# Residue replacements in a minibinder against a glutathione S-transferase-related protein

The target, a glutathione S-transferase-related transmembrane protein from Bacillales (possibly a single domain of it), had the sequence: MGNNLNQSFEITRVFNSPRELVFKAWTELEHFAKWWGPKGSTLEVVKMDAQSGGTLLGFQTSPDGNLVMWRKFEYQEVVDPEKVTYIQSFSDEQGNTIRAPFSTSWPLEILNIITFEDSKGKTVLKLKGYPMNASAEEQESYNGMAPKLQQDLEETFDKLADYLVFLS

The 77-residue starting minibinder had the sequence: MSKRERSYRIISDIIIEALERYDGKDSPLAREIIDRLSKEPNSIDDLKYVERVLKKNPKGFSKEAKVAIYAPLLMAN

Predicted complex (target, then binder):
């Protein structure tokens, strides 16, 4: 976490699974693709190399199957089983970073820091999000959308919780 | 206006602008959504309503409008 980042988003969730399993669900393609995204969306992962310097490229589809939004993660720090850090952005299908399709004021890149802490055999997961190199307008846009982002992540974490039950 | 209501207002305005730009404000489906979203205060129920209309009418909107509407509704981190 850098001193120059404006932390405008944080969410914590306890999962009833060991952190080694939760970490695998975040870092292995066959797992990540099964749960990531809010309810009603699905993710297809084209490639995933969840280690420092690696990349995820994938695309989301809408509930009716028609919308495709490409997403890219650029992994920064991955420390098994306790930390995953990546820069996330929208992308084209070749993995080139693009601005969000809905707004020119949405930050181009957002740093996500996820930590996995063991707590008596359960996992305390914390996710923090920081717009990177954001103008004042981009920061305001991110802050204004934070309640919706939190709702989306709560739905996403519900899917993860269900997936972890399935695996266990 | 709470921060949560402000967020829904912002998303509603994005959706209205997309419908007006790509589908025209006189399209019956576009008008239905624009009328709903123009009434404040906005809430998560408004966004769920838009999702339902889109799902019921998969061919009732341009591709461009659908992309601009679904992206903020299905944003994930």
């Amino acid at each position: 976490m850098g001193n120059n980042l404006n932390q405008s988003f944080e969410i914590t969730r306890v999962f009833n699974s060991p952190r080694e399993l939760v970490f695998k669900a975040w870092t292995e393609l066959e797992h990540f693709a099964k749960w990531w995204g809010p309810k009603g969306s699905t993710l297809e992962v084209v490639k995933m190399d969840a280690q420092s310097g690696g990349t995820l490229l994938g695309f989301q589809t809408s509930p009716d199957g028609n919308l495709v939004m490409w997403r890219k993660f650029e992994y920064q720090e991955v420390v098994d089983p306790e930390k995953v850090t990546y820069i996330q952005s929208f992308s084209d299908e070749q993995g080139n970073t693009i601005r969000a399709p809905f707004s020119t004021s949405w930050p181009l890149e957002i740093l996500n820091i996820i930590t996995f802490e063991d707590s008596k055999g359960k996992t305390v997961l914390k996710l923090k999000g920081y717009p990177m190199n954001a103008s004042a307008e981009e920061q305001e846009s991110y802050n204004g959308m934070a309640p919706k982002l939190q709702q989306d992540l709560e739905e996403t974490f519900d899917k993860l919780a269900d997936y972890l039950v399935f695996l266990s | 206006m709470s921060k949560r209501e402000r967020s829904y207002r912002i998303i509603s305005d994005i959706i209205i602008e997309a419908l007006e730009r790509y589908d025209g404000k006189d399209s019956p489906l576009a008008r239905e959504i624009i009328d709903r979203l123009s009434k404040e205060p906005n809430s998560i129920d408004d966004l769920k309503y838009v999702e339902r209309v889109l799902k019921k009418n998969p061919k009732g909107f341009s591709k461009e409008a659908k992309v601009a509407i679904y992206a903020p509704l299905l944003m994930a981190n």

The site considered here combined target strands bearing Gln60, Met69 and Phe90, loops bearing Trp36, Pro63 and Phe102, and helical residues between Ser141 and Thr156. The starting design could not be placed on the target with confidence. All structures were predicted, and every binding outcome was computed from them rather than measured. Each trial applied replacements to the best binder so far, termed the parent sequence.

## 1. p.Met75Asn

Binder Met75, in the C-terminal loop, had no assignable contacts. Predicted engagement of the target waned in the p.Met75Asn variant, which also lacked a reliable pose. Exchanging a flexible hydrophobic chain for a short amide may have removed useful nonpolar surface. The replacement was discarded.

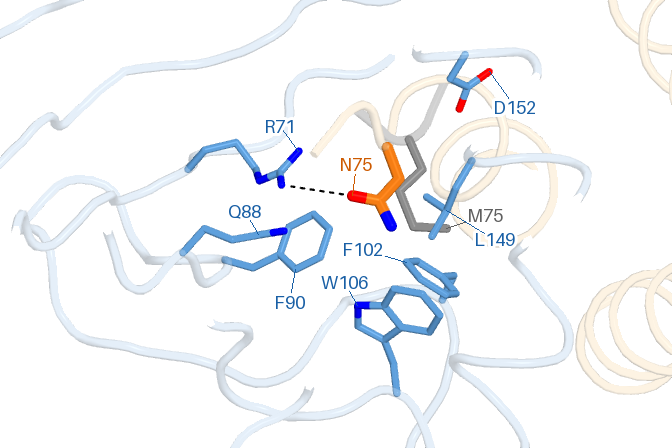
The p.Met75Asn replacement with target Phe90, Phe102 and Trp106; in the close-ups, the old side chain is gray, the new one orange and the target's residues blue. These views use one predicted model apiece and draw its polar contacts as dashes; the text counts only contacts that most of the models share.

## 2. p.Lys3Ser, p.Ile14Leu and p.Leu73Lys

Binder Lys3 and Ile14 lay in helix 1 and Leu73 in helix 4, all without known partners. For this variant, the interface was predicted to bind about as well as before. Its placement stayed uncertain, so the result said little about any one position, and the parent sequence was retained.

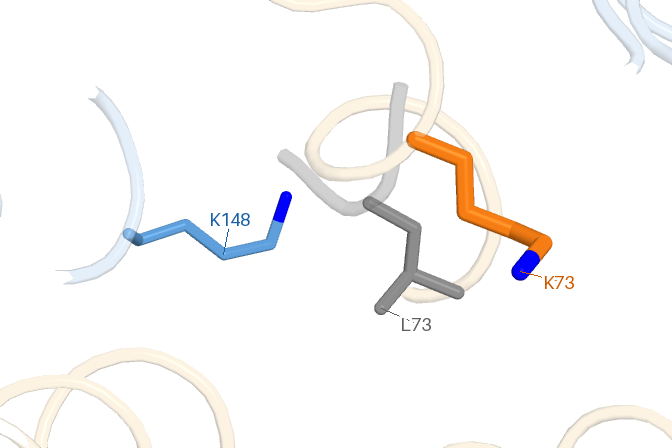
Close-up of p.Leu73Lys with target Lys148.

## 3. p.Ala76Gly

Binder Ala76, the penultimate residue, had no established contacts. The predicted call on p.Ala76Gly was little or no effect on binding. Gly76 grazed target Leu149, Asp152 and Leu153, but with no side chain it presumably had little to offer them. It was not adopted.

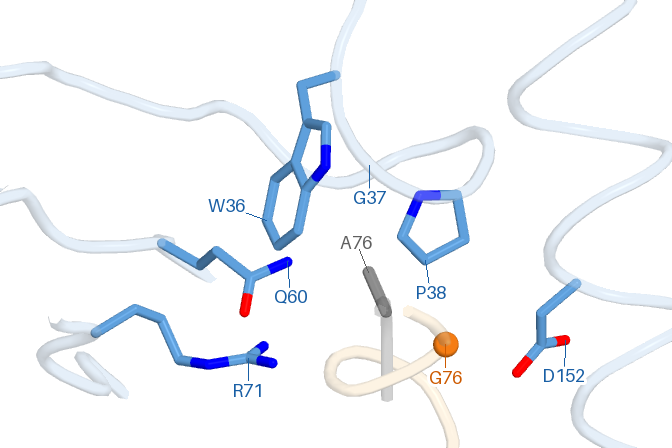
Close-up of p.Ala76Gly with target Trp36, Pro38, Arg71 and Asp152.

## 4. p.Ser7Asn, p.Leu74Ser and p.Met75Leu

These replacements involved the binder's helix 1, helix 4 and terminal loop, where the original contacts were undetermined. The variant was predicted to bind less tightly than the parent sequence. No dependable pose emerged, the three effects could not be separated, and the set was dropped.

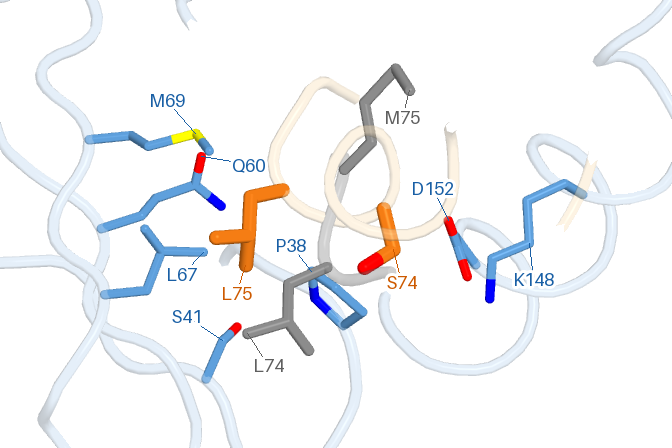
Close-up of p.Met75Leu and p.Leu74Ser with target Gln60, Met69 and Lys148.

## 5. p.Ser7Arg

Binder Ser7 was a small polar residue in helix 1 with no identified partner. Modelled engagement of the target weakened with p.Ser7Arg, and it was rejected. The complex remained unresolved, although both arginine and the earlier asparagine exceed serine in size, which might indicate limited room.

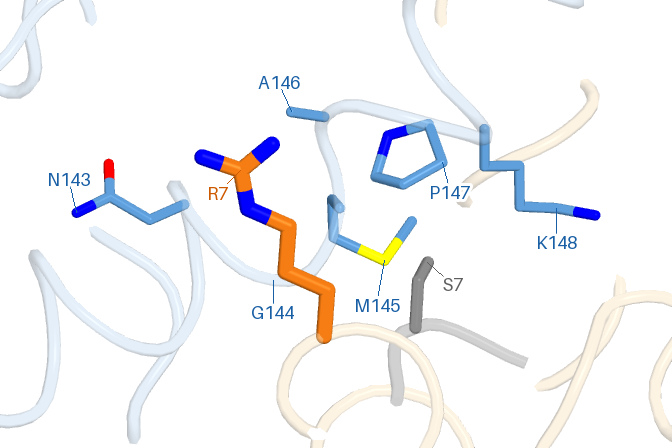
Close-up of p.Ser7Arg with target Gly144, Pro147 and Lys148.

## 6. p.Lys3Ile

Binder Lys3, near the start of helix 1, likewise had no defined contacts. For the p.Lys3Ile variant, the interface was expected to bind worse, and lysine was kept. The replacement exchanged a charge for a branched hydrocarbon, but no trustworthy contacts were available to explain the loss.

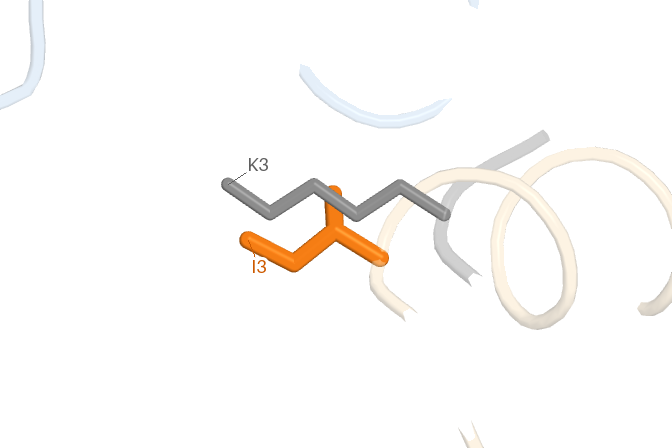
Close-up of p.Lys3Ile, with no target residue near enough to be drawn.

## 7. p.Tyr70Asn

The partners of binder Tyr70, in helix 4, were unknown in the parent sequence. The prediction for p.Tyr70Asn was reduced binding, again without a settled orientation. Asparagine lacks the broad ring of tyrosine and favors helices less, and either difference could have contributed. Tyrosine stayed.

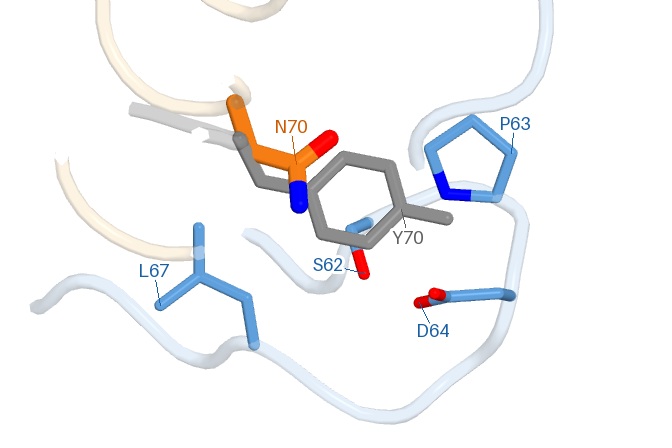
Close-up of p.Tyr70Asn with target Ser62, Pro63, Asp64 and Leu67.

## 8. p.Leu54Arg, p.Tyr70Asn and p.Leu74Gln

Binder Leu54 in helix 3, and Tyr70 and Leu74 in helix 4, had no contacts that could be trusted. The modelled complex was less tight than that of the parent sequence, and its geometry remained doubtful. Since p.Tyr70Asn had been unfavorable alone, the two leucine replacements could not be judged. None was kept.

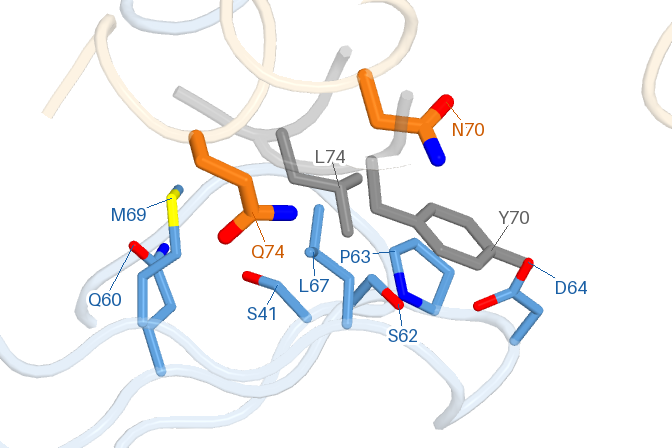
Close-up of p.Leu74Gln and p.Tyr70Asn with target Gln60, Pro63 and Met69.

## 9. p.Leu74Asp, p.Met75Leu and p.Asn77Ser

Three of the binder's last four residues, all without assigned partners, were replaced together. Predicted engagement of the target declined, and the variant, still not reliably placed, was set aside. Every variant with a polar residue at position 74 had fared worse, suggesting a preference for leucine, although each had carried other replacements.

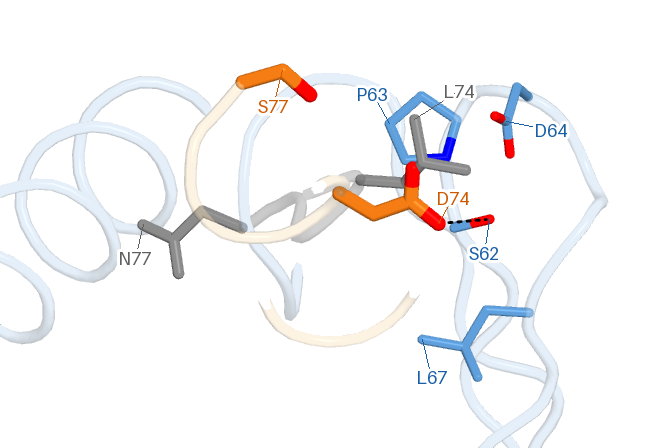
Close-up of p.Asn77Ser and p.Leu74Asp with target Ser62, Pro63, Asp64 and Leu67, the old binder superimposed on the new pose.

## 10. p.Pro72Leu

Binder Pro72 sat within helix 4 and had no discernible partner. For the p.Pro72Leu variant, the interface was predicted to bind far better, and it became the parent sequence.

The binder now adopted a defined pose, with Leu72 lying against target Phe102 and its backbone hydrogen-bonded to target Lys148. Proline restricts the backbone and lacks the amide hydrogen needed for regular helical bonding. Leucine probably both relieved that constraint and supplied a hydrophobic partner for the phenyl ring.

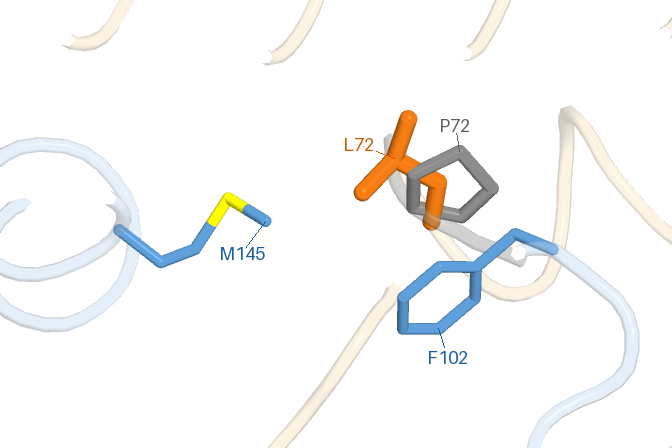
Close-up of p.Pro72Leu with target Phe102 and Met145.

## 11. p.Leu73Lys

The neighboring binder residue, Leu73, formed a backbone hydrogen bond to target Lys148. On its own, p.Leu73Lys was predicted to reduce binding, and it was rejected.

Lys73 only brushed target Pro38, Lys148 and Asp152, and the hydrogen bond was gone. Binder Lys55 also lost target Pro63, while binder Lys66 lost its salt bridge to target Asp64 and its packing against Leu67. A positive charge near Lys148 may have shifted the binder. In trial 2, the same replacement had accompanied others at no evident cost, perhaps because there was no settled interface to disturb.

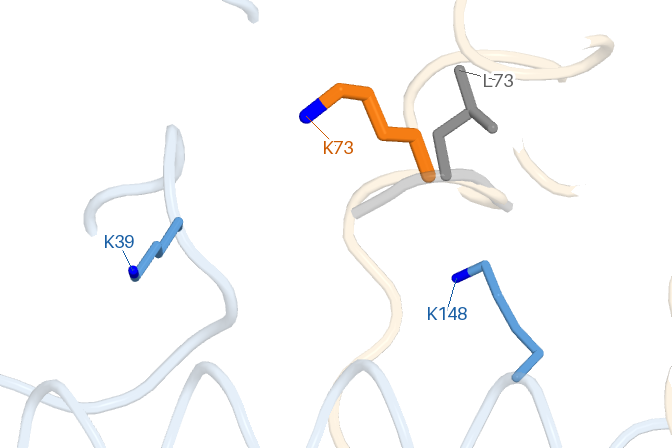
Close-up of p.Leu73Lys with target Lys39 and Lys148.

## 12. p.Asn77Arg

The binder's terminal Asn77 hydrogen-bonded to target Gln88, made a backbone hydrogen bond with Tyr86 and rested against Leu153. The p.Asn77Arg complex was predicted to be less tight than that of the parent sequence, so asparagine remained.

Arg77 lay against target Pro38 instead. Binder Pro58 gained contact with target Asp64, but binder Leu74 left target Pro63, and binder Ala76 lost its backbone hydrogen bond to target Arg71. The long, charged side chain probably could not occupy the asparagine's polar niche and displaced the tail.

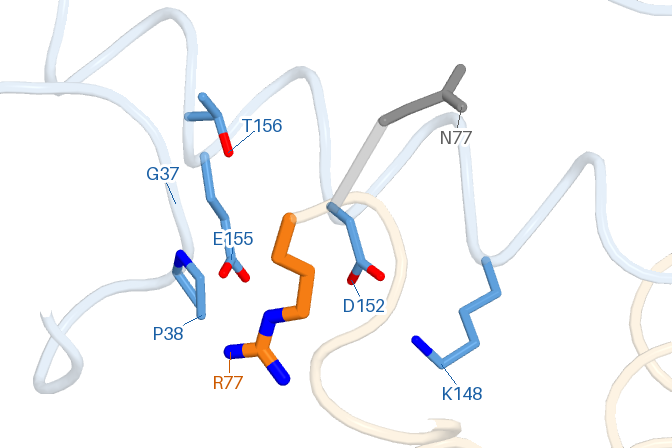
Close-up of p.Asn77Arg with target Pro38, Asp152 and Thr156, the old binder superimposed on the new pose.

## 13. p.Ile10Met

Binder Ile10, in helix 1, rested against target Gly144. Predicted engagement of the target intensified with p.Ile10Met, which was carried forward.

Met10 kept that contact and also reached target Met145, as did binder Met75. Being longer and unbranched, methionine seems to have extended the hydrophobic cluster around Met145 in a way that isoleucine could not.

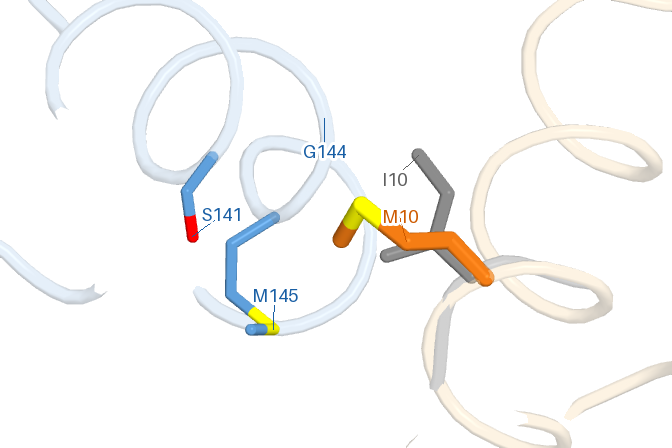
Close-up of p.Ile10Met with target Ser141, Gly144 and Met145.

## 14. p.Glu51Asn

Binder Glu51, in helix 3, made no persistent contact with the target. For the p.Glu51Asn variant, the modelled interface bound essentially no differently. Asn51 made only glancing contact with target Pro63, suggesting a peripheral position where the charge mattered little. The parent sequence stood.

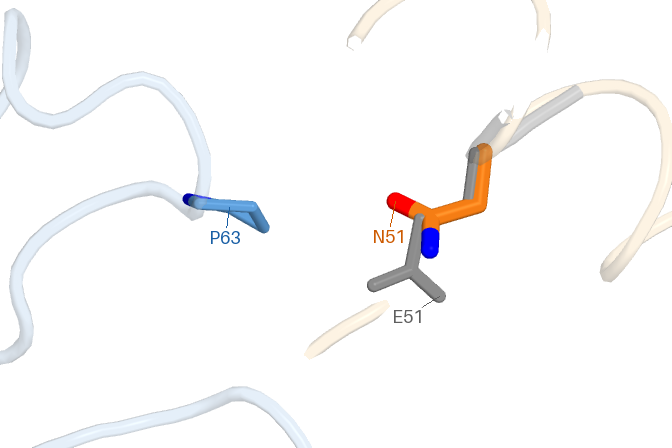
Close-up of p.Glu51Asn with target Pro63.

## 15. p.Ile44Met

Binder Ile44, also in helix 3, leaned on target Gln151. The prediction for p.Ile44Met was roughly unchanged binding, and it was not retained. Met44 met the same glutamine and nothing more. Unlike at position 10, the extra reach apparently found no further hydrophobic surface.

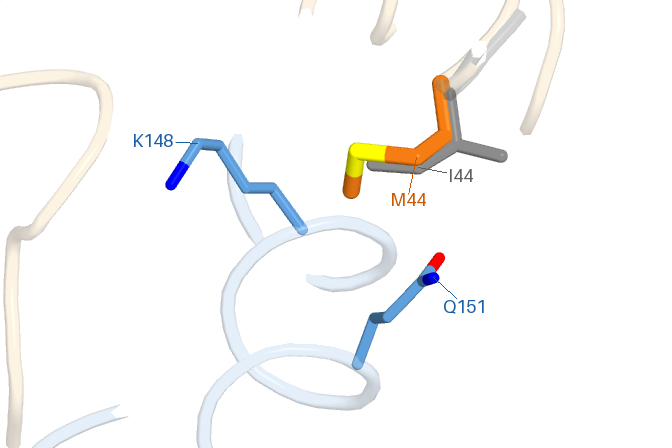
Close-up of p.Ile44Met with target Lys148 and Gln151.

## 16. p.Val67Tyr, p.Ala71Ser and p.Ala76Gln

In binder helix 4, Val67 touched target Leu67 and Pro101, and Ala71 touched target Met69, Phe90 and Pro101. In the tail, Ala76 contacted target Trp36 and made a backbone hydrogen bond to Arg71. The triple variant was predicted to bind more tightly than the parent sequence and succeeded it.

Tyr67 lay against target Met69 and Pro101, while Ser71 kept only Pro101. Gln76 spread across target Trp36, Gly37, Pro38 and Thr156, hydrogen-bonding to the last. Binder Leu74 moved from target Ser41 to Met69, binder Met75 gained target Phe90, and binder Asn77 exchanged its hydrogen bond to target Gln88 for one to Asn112. This repacking may have improved the fit, but the trial could not credit any single replacement.

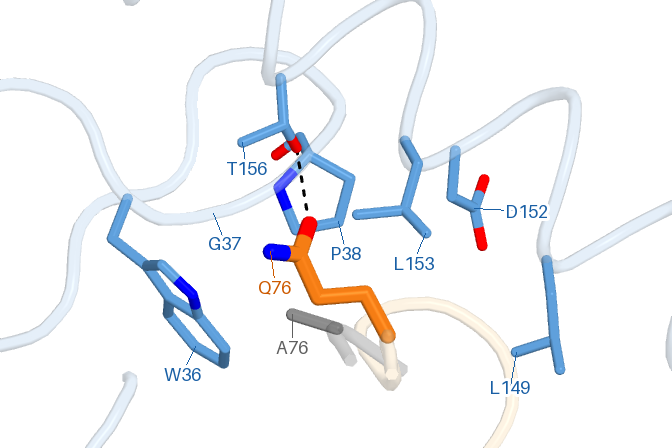
Close-up of p.Ala76Gln with target Trp36, Gly37, Pro38 and Thr156.

## 17. p.Gln76Ala

This reversion removed the side chain of binder Gln76, which spanned target Trp36 to Pro38 and bonded to Thr156. Predicted engagement of the target persisted almost unchanged, and the parent sequence kept its glutamine.

Ala76 retained target Trp36 and recovered the backbone hydrogen bond to Arg71. Binder Asn77 regained target Gln88 but lost Tyr142, binder Leu74 returned from target Met69 to Ser41, binder Leu72 gained packing against target Lys148, and binder Ala68 lost target Phe102. The tail evidently had two comparable arrangements, so the preceding gain probably came from Tyr67, Ser71 or both.

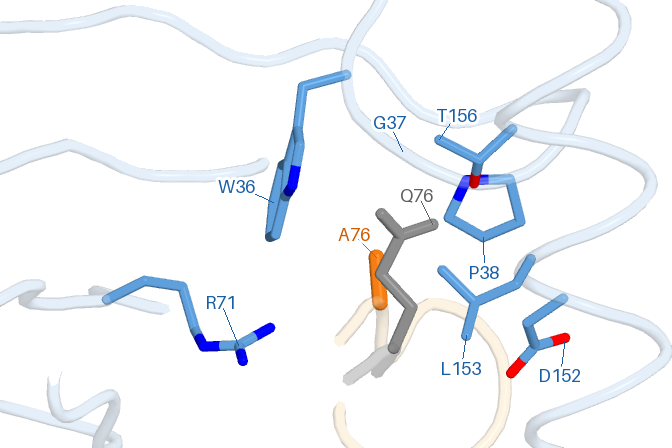
Close-up of p.Gln76Ala with target Trp36, Pro38, Arg71 and Thr156.

## The best design and the target's preferences

The best design carried p.Ile10Met, p.Val67Tyr, p.Ala71Ser, p.Pro72Leu and p.Ala76Gln. It had a confidently modelled interface and was predicted to bind far better than the starting design.

Its sequence was: MSKRERSYRMISDIIIEALERYDGKDSPLAREIIDRLSKEPNSIDDLKYVERVLKKNPKGFSKEAKYAIYSLLLMQN

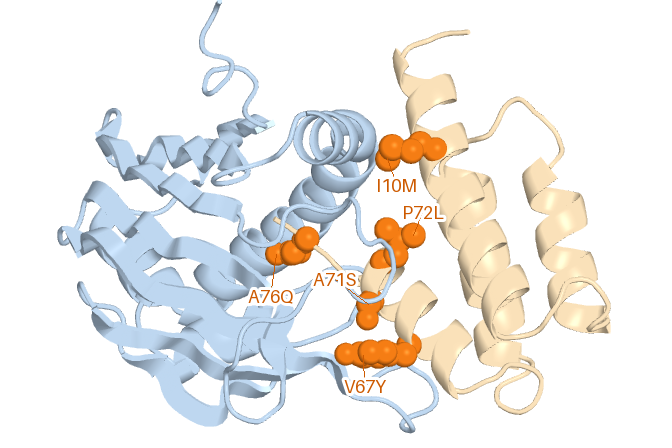
The whole final complex, with the target in pale blue, the binder in pale orange and the side chains that differ from the start as orange spheres.

The predictions favored, above all, hydrophobic coverage of target Phe102 and Met145. Leucine in place of proline at binder position 72 gave the largest gain, and methionine at position 10 added to it. Binder Met75 joined this cluster and also reached target Phe90 and Trp106.

Along helix 4, the favored design set Tyr67 and Ser71 against target Pro101, although their separate merits were unresolved. Binder Tyr70 and Leu74 lay against target Met69, and binder Lys66 paired with target Asp64. Compact polar residues suited both ends of the binder, with Ser7 hydrogen-bonded to the backbone of target Gly144 and Asn77 to target Asn112 and Tyr142. Positions 44, 51 and 76 tolerated the alternatives tried.

The predictions argued against proline at binder position 72, lysine at 73, arginine at 7 or 77, asparagine at 70 or 75 and, for unexplained reasons, isoleucine at 3. Polar residues at 74 were also suspect, though never tested alone.